An arginine stands in one of the strands that make up this binding site, offering a positive tip for pairing with acids and a long stem for nonpolar contact. It belongs to the target, a nitroreductase family deazaflavin-dependent oxidoreductase from Nitrososphaerota, shown here as what may be a single domain. The binder is an antibody Fv with two chains, VH and VL.

Target sequence: MKFKAVLETKGRDTGKMHRVWLLAVKYEGKLYFSRRNTNSDWLKNAQKNPDVRIEFGGQSFAGRASLVSDDSLCKKISQLKYDDEKRANEPRVVLEVDYN

Starting design: VH: QVQLQQSDAELVKPGASVKISCKASGYTNTFEEFHWAKQKPEQGLEWIGYIDADRGITKYNEKFKGKATLTADKSSSTAYMQLNSLTSEDSAVYFCKRGLFGHWGQGTTLTVSS VL: DIQMTQSPASLSVSVGETVTITCRASENIRESLAWYQQKQGKSPQLLVYAADSLADGVPSRFSGSGSGTQYSLKINSLQSEDFGSYYCQHFKDDGFTFGGGTRLEIK

The predicted pose of the binder on its target:
């Protein structure tokens, strides 16, 4: 299941909160965000400070972020995110957010 | 399930101060961020500011600096807005909202009567 | 501050008609926009977030669209319960200004 969500991360250099709208994938009770390279601020921020916040469906949650190291899970998330087979098979860095 | 309960309507004199409360209940594993908005009769919504009690952050719309003071009590999951030096321009319904997309409180009507 | 210009300010329409409400932002807000419905005497209710995503429980006759500085809320086949006021609000960074509102009245 995919939808737009807000990911809020703490700025790694400034300590200020950054909010970004991202396409999220909900899979097995967790939320996943992905991109093609590692140069995005939200990804760098979440790695430095894994205590994040997410907002979707009219609700807000505190979460714990981590990089997905399992290549098969990364591929699964990309396949759930993209309908186009070319995009679905491109390598991506995947951030997992465990929220509850 | 989740609820925001605001304090009762207030009738106050010009020059006074008032403190409006907003109590959150039914939330688990979430954070204490509250937004406040003002709505004068037959007018639009105006954002006042927010408080993030978990991080100790407060931010105001510049129009409301000095008028509004936002505080919170984490132990009771309650946010407060104090409005100072009241005039008839402060007569409005005031809403709290939890988070960016959270639910809104029922509103608190403030009437400043000379 | 990012200014949100909402139009029209009011609109008289009949049940069954299609309505479009617009918001223009003074700068690119990167789809960080929500739409609210407010019935008279009630609190605002979220309809759309992230410019085009329906909130839970919102009927599919509502849709949001737009990017950059231009955003729209569309109501297909208007129902009697849809009358009330509508507001956009942006969420870019720590700014949260509302549009001026649109009152939707029965004709």
């Amino acid at each position: 299941m995919k939808f737009k969500a807000v990911l809020e991360t703490k700025g790694r250099d400034t300590g200020k909160m950054h909010r970004v709208w991202l396409l999220a994938v909900k899979y097995e009770g967790k939320l996943y965000f992905s991109r093609r390279n590692t140069n995005s601020d939200w990804l760098k921020n979440a790695q430095k400070n894994p205590d994040v916040r997410i907002e979707f469906g009219g609700q807000s949650f505190a979460g714990r972020a981590s990089l997905v190291s399992d290549d098969s899970l990364c591929k699964k998330i990309s396949q759930l995110k993209y309908d186009d087979e070319k995009r679905a098979n491109e390598p991506r860095v995947v951030l997992e957010v465990d929220y509850n | 399930q989740v609820q925001l309960q605001q304090s009762d309507a207030e009738l106050v004199k010009p020059g006074a101060s008032v403190k409006i409360s907003c109590k959150a209940s039914g939330y688990t594993n979430t954070f204490e961020e509250f937004h406040w908005a003002k709505q004068k009769p037959e007018q639009g919504l105006e954002w006042i500011g927010y408080i993030d009690a978990d991080r100790g952050i407060t931010k105001y719309n510049e129009k409301f600096k000095g008028k509004a003071t936002l505080t919170a009590d984490k132990s009771s999951s309650t946010a407060y807005m104090q409005l100072n030096s009241l005039t008839s321009e402060d007569s409005a319904v005031y809403f709290c909202k939890r988070g960016l997309f959270g639910h809104w409180g029922q509103g608190t009507t403030l009437t400043v009567s000379s | 501050d990012i200014q949100m210009t909402q139009s029209p300010a009011s609109l008289s329409v009949s049940v069954g008609e299609t309505v479009t409400i617009t918001c223009r932002a003074s700068e690119n807000i990167r789809e960080s926009l929500a739409w609210y419905q407010q019935k008279q005497g009630k609190s605002p209710q979220l309809l759309v977030y992230a410019a085009d995503s329906l909130a839970d429980g919102v009927p599919s006759r509502f849709s949001g669209s737009g990017s950059g500085t231009q955003y729209s809320l569309k109501i297909n086949s208007l129902q009697s319960e849809d009358f009330g006021s509508y507001y956009c609000q942006h969420f870019k960074d720590d700014g949260f200004t509302f549009g001026g509102g649109t009152r939707l009245e029965i004709k």

All structures and effects on binding are computed, not measured, and may be mistaken. Numbering runs sequentially along each chain, with no antibody scheme, and binder residues are marked VH or VL.

The arginine is target R53. At the start, VH CDR-H1 and CDR-H2 gather around it, CDR-H3 lies by target V6 and E55, and VL meets target K4, R19, W21 and G57. Each step makes one or more swaps in the incumbent, the best design so far, and is compared with it.

What does VH I57L do in CDR-H2?

Result: The variant ranks lower, and the starting design remains the incumbent. The isoleucine rests against target M17, while the leucine version cannot be placed reliably on the target. The two side chains match in size and nonpolar character, so the position of the branch may matter, though the contacts cannot show this.

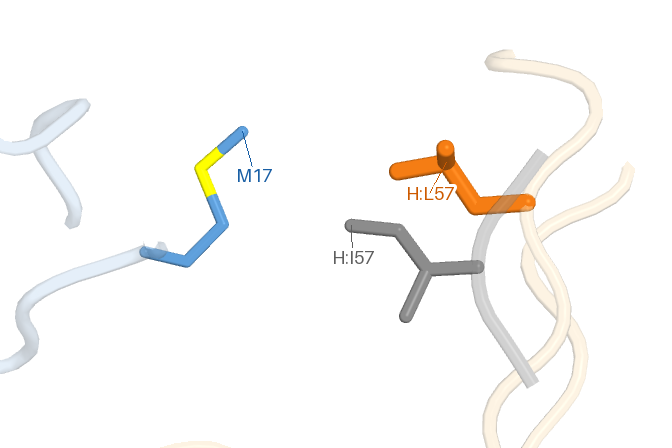
VH I57L beside target M17, with the old side chain gray, the new one orange and target residues blue. Each close-up shows one of several predicted models, with close polar atoms joined by dashes; a bond that most other predictions lack is treated as absent in the text.

How does VH F31R fare in CDR-H1?

Result: It is predicted to be very damaging and is dropped. The phenylalanine lies against target R53, S60 and F61; with arginine, no dependable complex emerges. The likely trouble is a positive charge brought next to R53, in a spot that suits a nonpolar group.

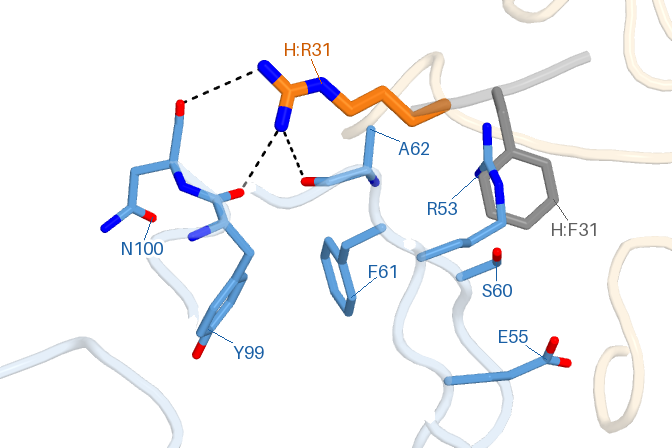
VH F31R near target R53, S60, F61 and A62.

What follows from VH E33L, also in CDR-H1?

Result: The modelled interface improves, making this the new incumbent. The glutamate forms salt bridges with target R19 and R53, but also sits close to the like charge of target E8. Leucine gives up both bridges and only grazes R53. Relief from repulsion, or from the cost of partly burying a charge, may outweigh that loss.

Elsewhere, VH N29 gains contact with target Y99, VL D56 makes a backbone-to-backbone hydrogen bond with target G57, and VH L100 loses contact with target V6.

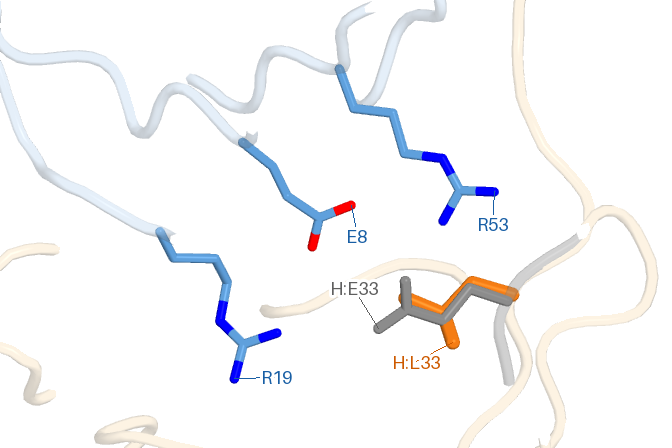
VH E33L among target E8, R19 and R53.

What is the effect of VH D54N in CDR-H2?

Result: This design is expected to be a much weaker binder and is set aside. The aspartate makes a salt bridge with target R53, and the asparagine variant finds no convincing binding position. Since asparagine keeps nearly the same shape, the missing negative charge is the probable cause.

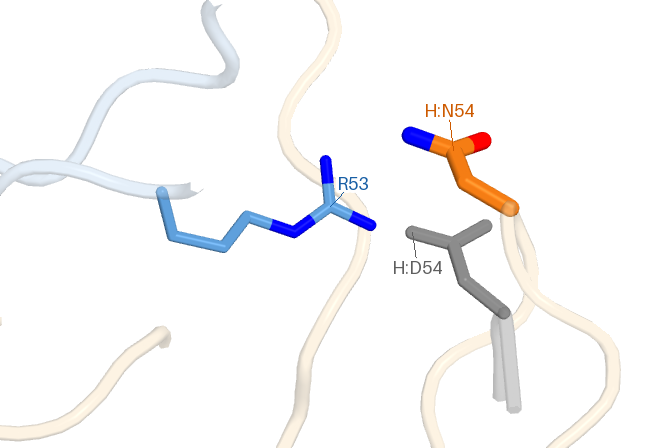
VH D54N next to target R53.

And what of VH D52F in the same loop?

Result: The swap is predicted to destabilize the complex severely, so the incumbent stays. This aspartate also pairs with target R53, and with phenylalanine the docking becomes uncertain. An aromatic ring can stack on arginine, but here it removes a charge and adds bulk at once, and either could be responsible.

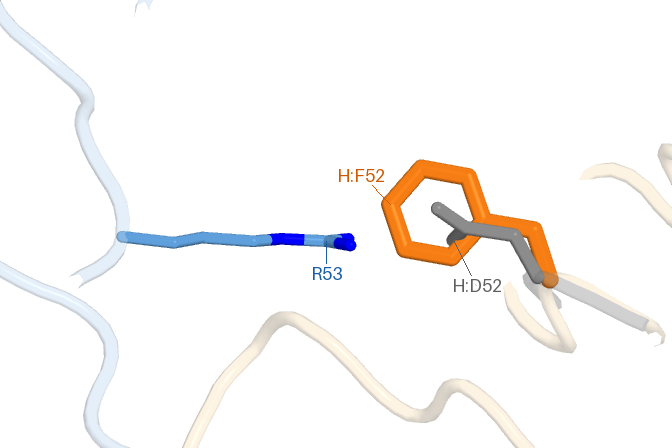
VH D52F by target R53, with the variant laid onto the earlier design's pose.

How does VH G99R in CDR-H3 turn out?

Result: It ranks far lower and is discarded. The glycine only skims target E55 and S60. An arginine might seem a natural partner for E55, yet the variant has no trustworthy bound arrangement. There may be no room for a large side chain, or the loop may need glycine's backbone freedom.

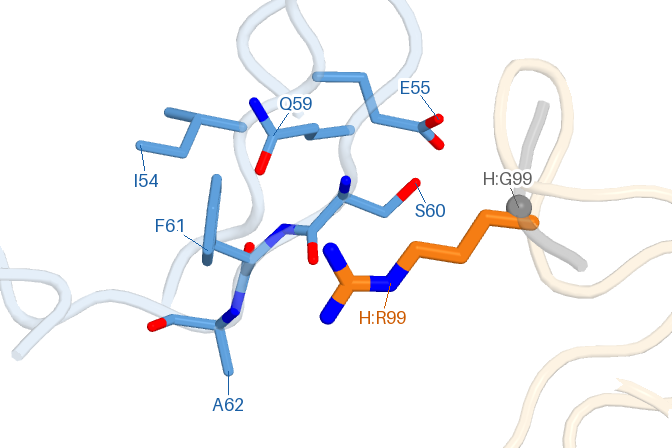
VH G99R near target E55, Q59 and S60, with the variant laid onto the earlier design's pose.

What happens with VH D52N?

Result: The modelled interface deteriorates sharply, leaving the incumbent in place. Asparagine cannot reproduce the aspartate's salt bridge to target R53, and no reliable complex is found. As both this close mimic and the bulky phenylalanine fare badly, loss of charge is the simplest explanation for the pair.

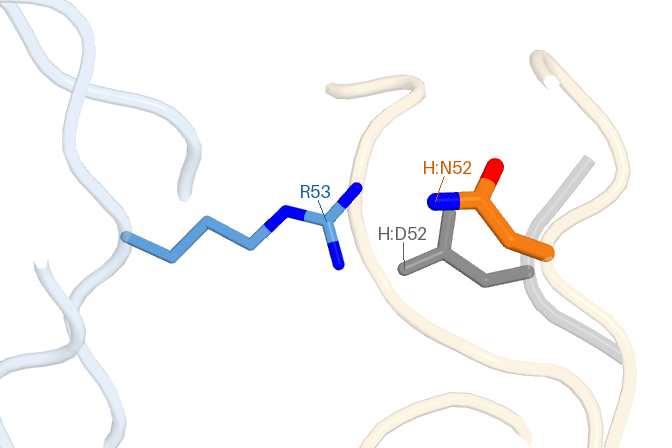
VH D52N facing target R53, with the variant laid onto the earlier design's pose.

What do VH T30R and VH R55Y do together?

Result: The pair is predicted to be advantageous and is carried forward. In CDR-H2, VH R55 has a salt bridge to target E8 and leans on target M17 and R53, which puts two positive charges close together. Tyrosine loses the bridge and the repulsion, keeps the contacts with M17 and R53, reaches target K10 and hydrogen-bonds to the backbone of target D51.

In CDR-H1, VH T30 hydrogen-bonds to the backbone of target S60, whereas the new arginine merely brushes target A62. Nearby, VH N29 shifts from target Y99 and N100 toward F61 and A62, and its hydrogen bond to the A62 backbone now comes from its side chain. The tyrosine looks the likelier source of the gain, but neither swap is tested alone.

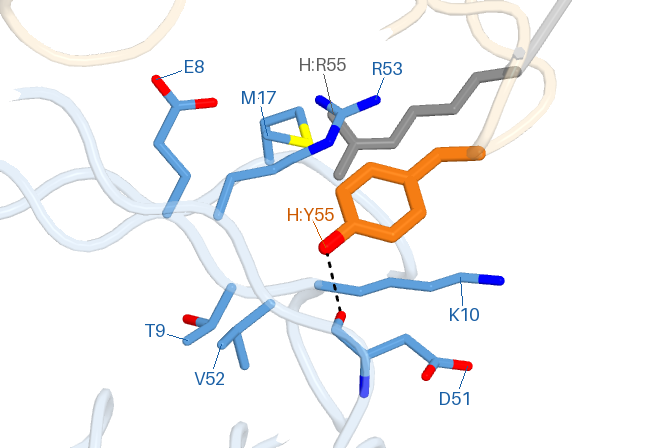
VH R55Y among target E8, K10, M17, D51 and R53.

Where does VH Y55T leave the design?

Result: It ranks far below the incumbent, so tyrosine stays. The ring spans target K10, M17 and R53 and the residue bonds to the D51 backbone, while the threonine variant cannot be positioned with any assurance. Threonine has a hydroxyl too, but probably lacks the reach that tyrosine and the original arginine share.

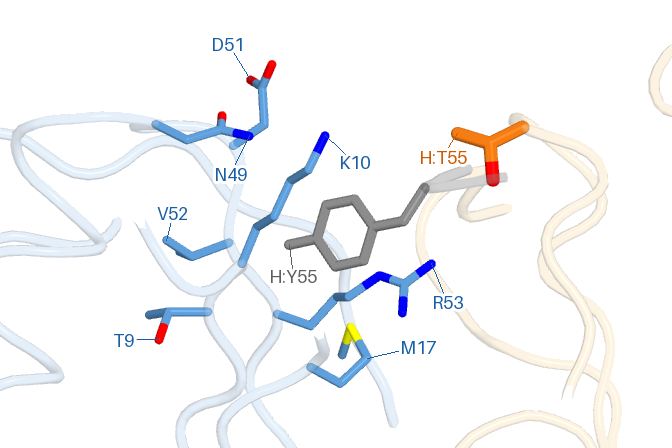
VH Y55T near target K10, M17, D51 and R53, with the variant laid onto the earlier design's pose.

What comes of VH F31V?

Result: The variant is expected to be a stronger binder and takes over as incumbent. Phenylalanine at this stage touches target R53, E55, S60 and F61. Valine lets go of E55, keeps the rest and adds A62, while VH Y55 gains side-on contact with target D51. A compact nonpolar group may let the loop sit closer, without the charge that arginine brings to this position.

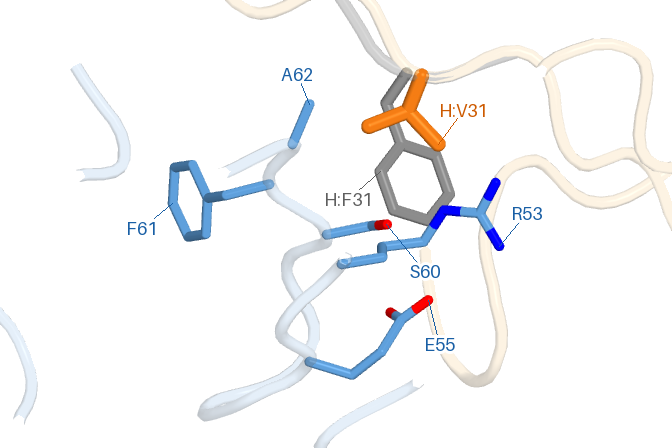
VH F31V against target R53, E55, S60, F61 and A62.

What about VL F96Y in CDR-L3?

Result: The swap is predicted to destabilize the complex and is not kept. Phenylalanine lies along target R19; tyrosine does the same and adds a hydrogen bond to it. The contacts do not explain the decline, though a hydroxyl must shed water to enter an interface, and a new bond does not always repay that cost.

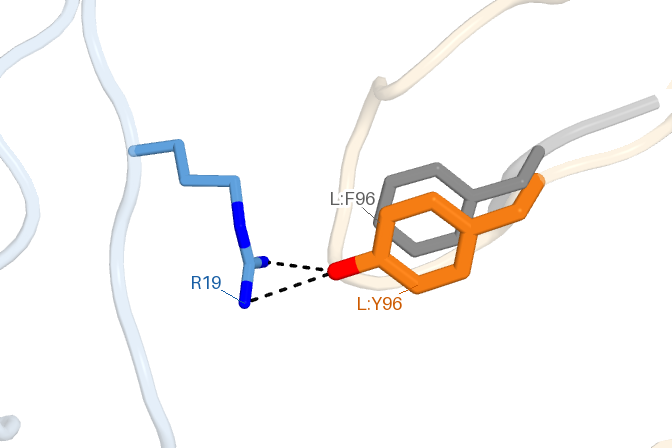
VL F96Y alongside target R19.

How does the design respond to VH R98G in CDR-H3?

Result: It is expected to be a far weaker binder, and the incumbent stands. The arginine has only glancing contact with target S60, yet the glycine variant settles into no credible complex. So faint a contact hardly accounts for this. Sitting at the base of CDR-H3, the arginine may support the loop's shape.

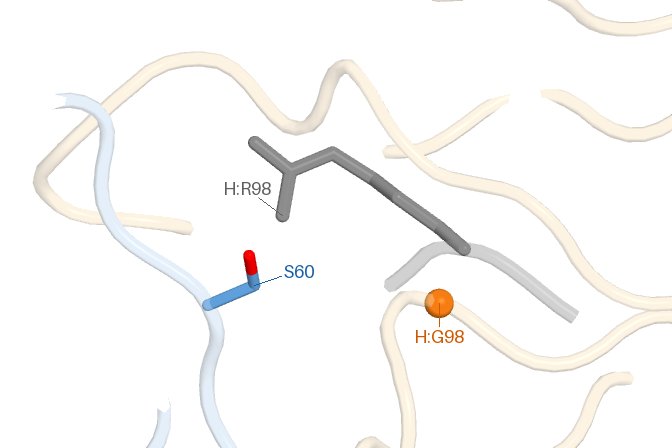
VH R98G near target S60.

What is the outcome of pairing VH R30Q with VH Y50W?

Result: The modelled interface deteriorates greatly, and neither swap is retained. At VH position 30, arginine's light touch on target A62 gives way to glutamine resting on target F61. VH Y50 just reaches target M17 and R19, while tryptophan makes no consistent target contact.

Three neighbours also lose partners: VH N29 leaves target F61, VH L33 leaves target R53, and VH Y55 leaves target K10. The larger ring may unsettle the loops, but the blame cannot be divided between the swaps.

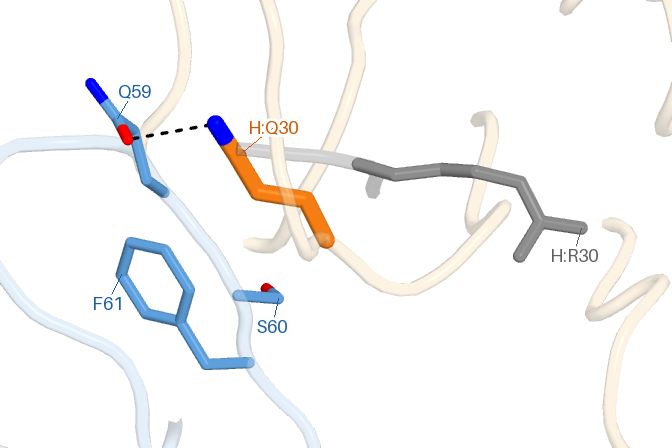
VH R30Q near target Q59, S60 and F61, with the old binder laid onto the new pose.

What do VL Y49T and VL A50W bring as a pair?

Result: Together they are predicted to be highly damaging and are rejected. VL Y49, a framework residue, lies against target K4, F56 and G57 and hydrogen-bonds to the backbones of K4 and G57. VL A50 in CDR-L2 nestles against target K4 and W21, bonding to K4 through its own backbone. The double variant has no well-defined placement. Removing a broad ring or crowding a snug spot could each explain that.

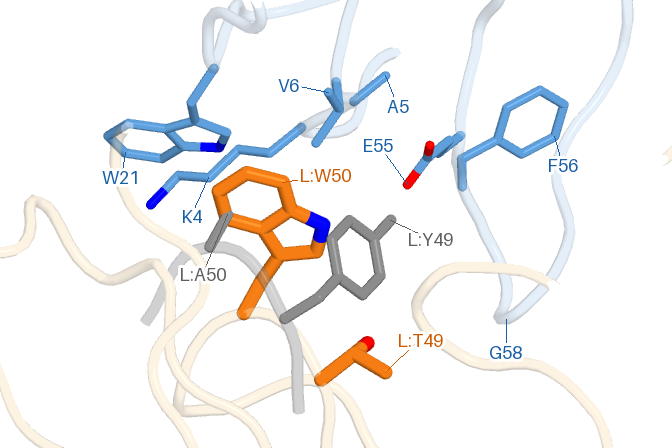
VL Y49T and VL A50W near target K4, V6, W21 and F56.

How does VH G99K compare?

Result: This variant ranks far lower and goes no further. Glycine again has only marginal contact with target E55 and S60, and lysine yields no dependable model of binding. Like arginine, it appears unable to exploit E55, which suggests that space or loop geometry outweighs charge pairing here.

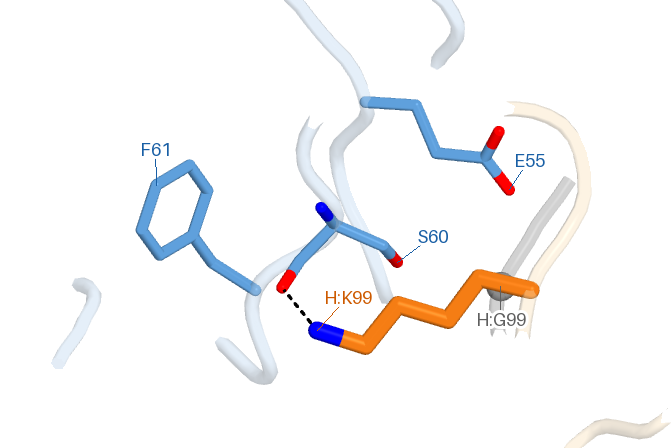
VH G99K near target E55, S60 and F61.

What does VL A50R do alone?

Result: It is predicted to destabilize the complex strongly, so alanine remains. The small residue fits against target K4 and W21, with its backbone bonded to K4, whereas the arginine variant's position is unresolved. Arginine adds bulk and a positive charge beside a lysine. Crowding would fit both this result and the earlier pair containing tryptophan.

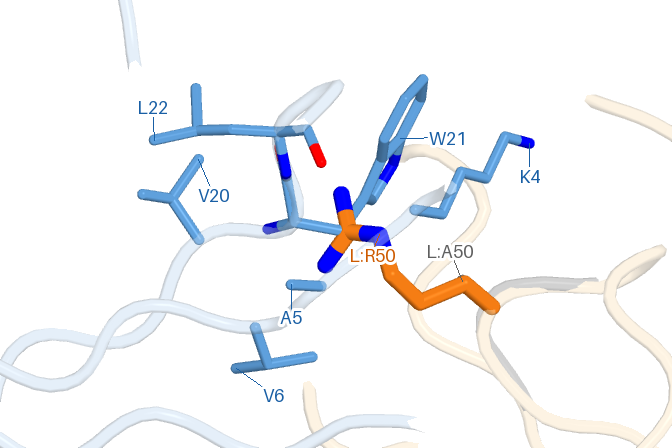
VL A50R near target K4, V6 and W21, with the variant laid onto the earlier design's pose.

What happens when VH N29S accompanies VH I57Q?

Result: The pair ranks lower, and the incumbent is unchanged. VH N29 rests on target F61 and A62 and hydrogen-bonds to the backbones of target A62 and Y99. The shorter serine keeps only the F61 contact and the A62 bond. VH I57 touches target K16 and M17; glutamine keeps K16 and bonds to the backbone of target G15, but loses M17. Either loss could contribute.

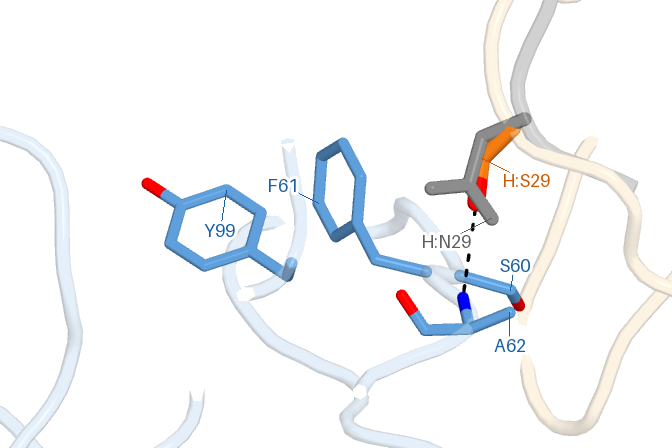
VH N29S near target S60, F61, A62 and Y99.

The best design overall carries VH T30R, F31V, E33L and R55Y, with VL unchanged. It ranks far higher than the start, and its interface is predicted with confidence.

Final design: VH: QVQLQQSDAELVKPGASVKISCKASGYTNRVELFHWAKQKPEQGLEWIGYIDADYGITKYNEKFKGKATLTADKSSSTAYMQLNSLTSEDSAVYFCKRGLFGHWGQGTTLTVSS VL: DIQMTQSPASLSVSVGETVTITCRASENIRESLAWYQQKQGKSPQLLVYAADSLADGVPSRFSGSGSGTQYSLKINSLQSEDFGSYYCQHFKDDGFTFGGGTRLEIK

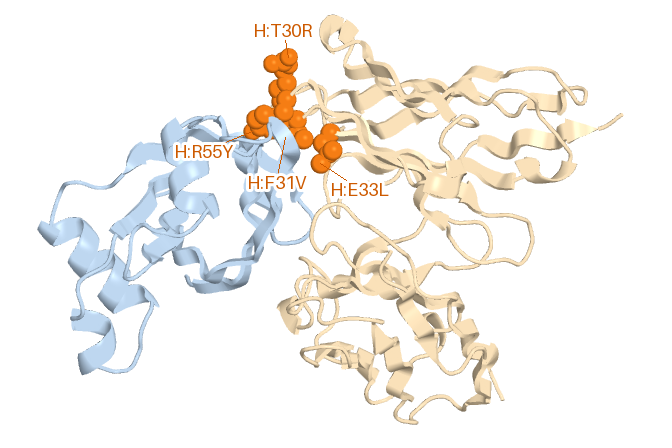
The final complex, with the target pale blue, the binder pale orange and side chains that differ from the start as orange spheres.

What, then, does this target want from a binder?

The predictions favor building around target R53, with aspartates at VH 52 and 54 to meet its charge and nonpolar residues beside it: valine at VH 31 and leucine at VH 33. A tyrosine at VH 55 spans target K10, M17, D51 and R53. Isoleucine at VH 57 covers target M17, and asparagine at VH 29 reaches the target backbone at A62 and Y99.

In CDR-H3, the models prefer keeping VH R98 and G99 despite their scant contact. On VL, they favor a small residue at 50 against target K4 and W21, next to the broadly engaged VL Y49, and phenylalanine over tyrosine at 96. Untested contacts complete the modelled interface: VH L100 and F101 lie on target V6 and E55, while VL D52 and D94 pair with target K4 and R19.

The predictions disfavor neutralizing either VH aspartate by R53, shortening VH 55, and putting long positive side chains at VH 31, VH 99 or VL 50. They also caution against judging a swap by its polar bonds alone, since a design here can lose salt bridges and rank higher, or gain a hydrogen bond and rank lower.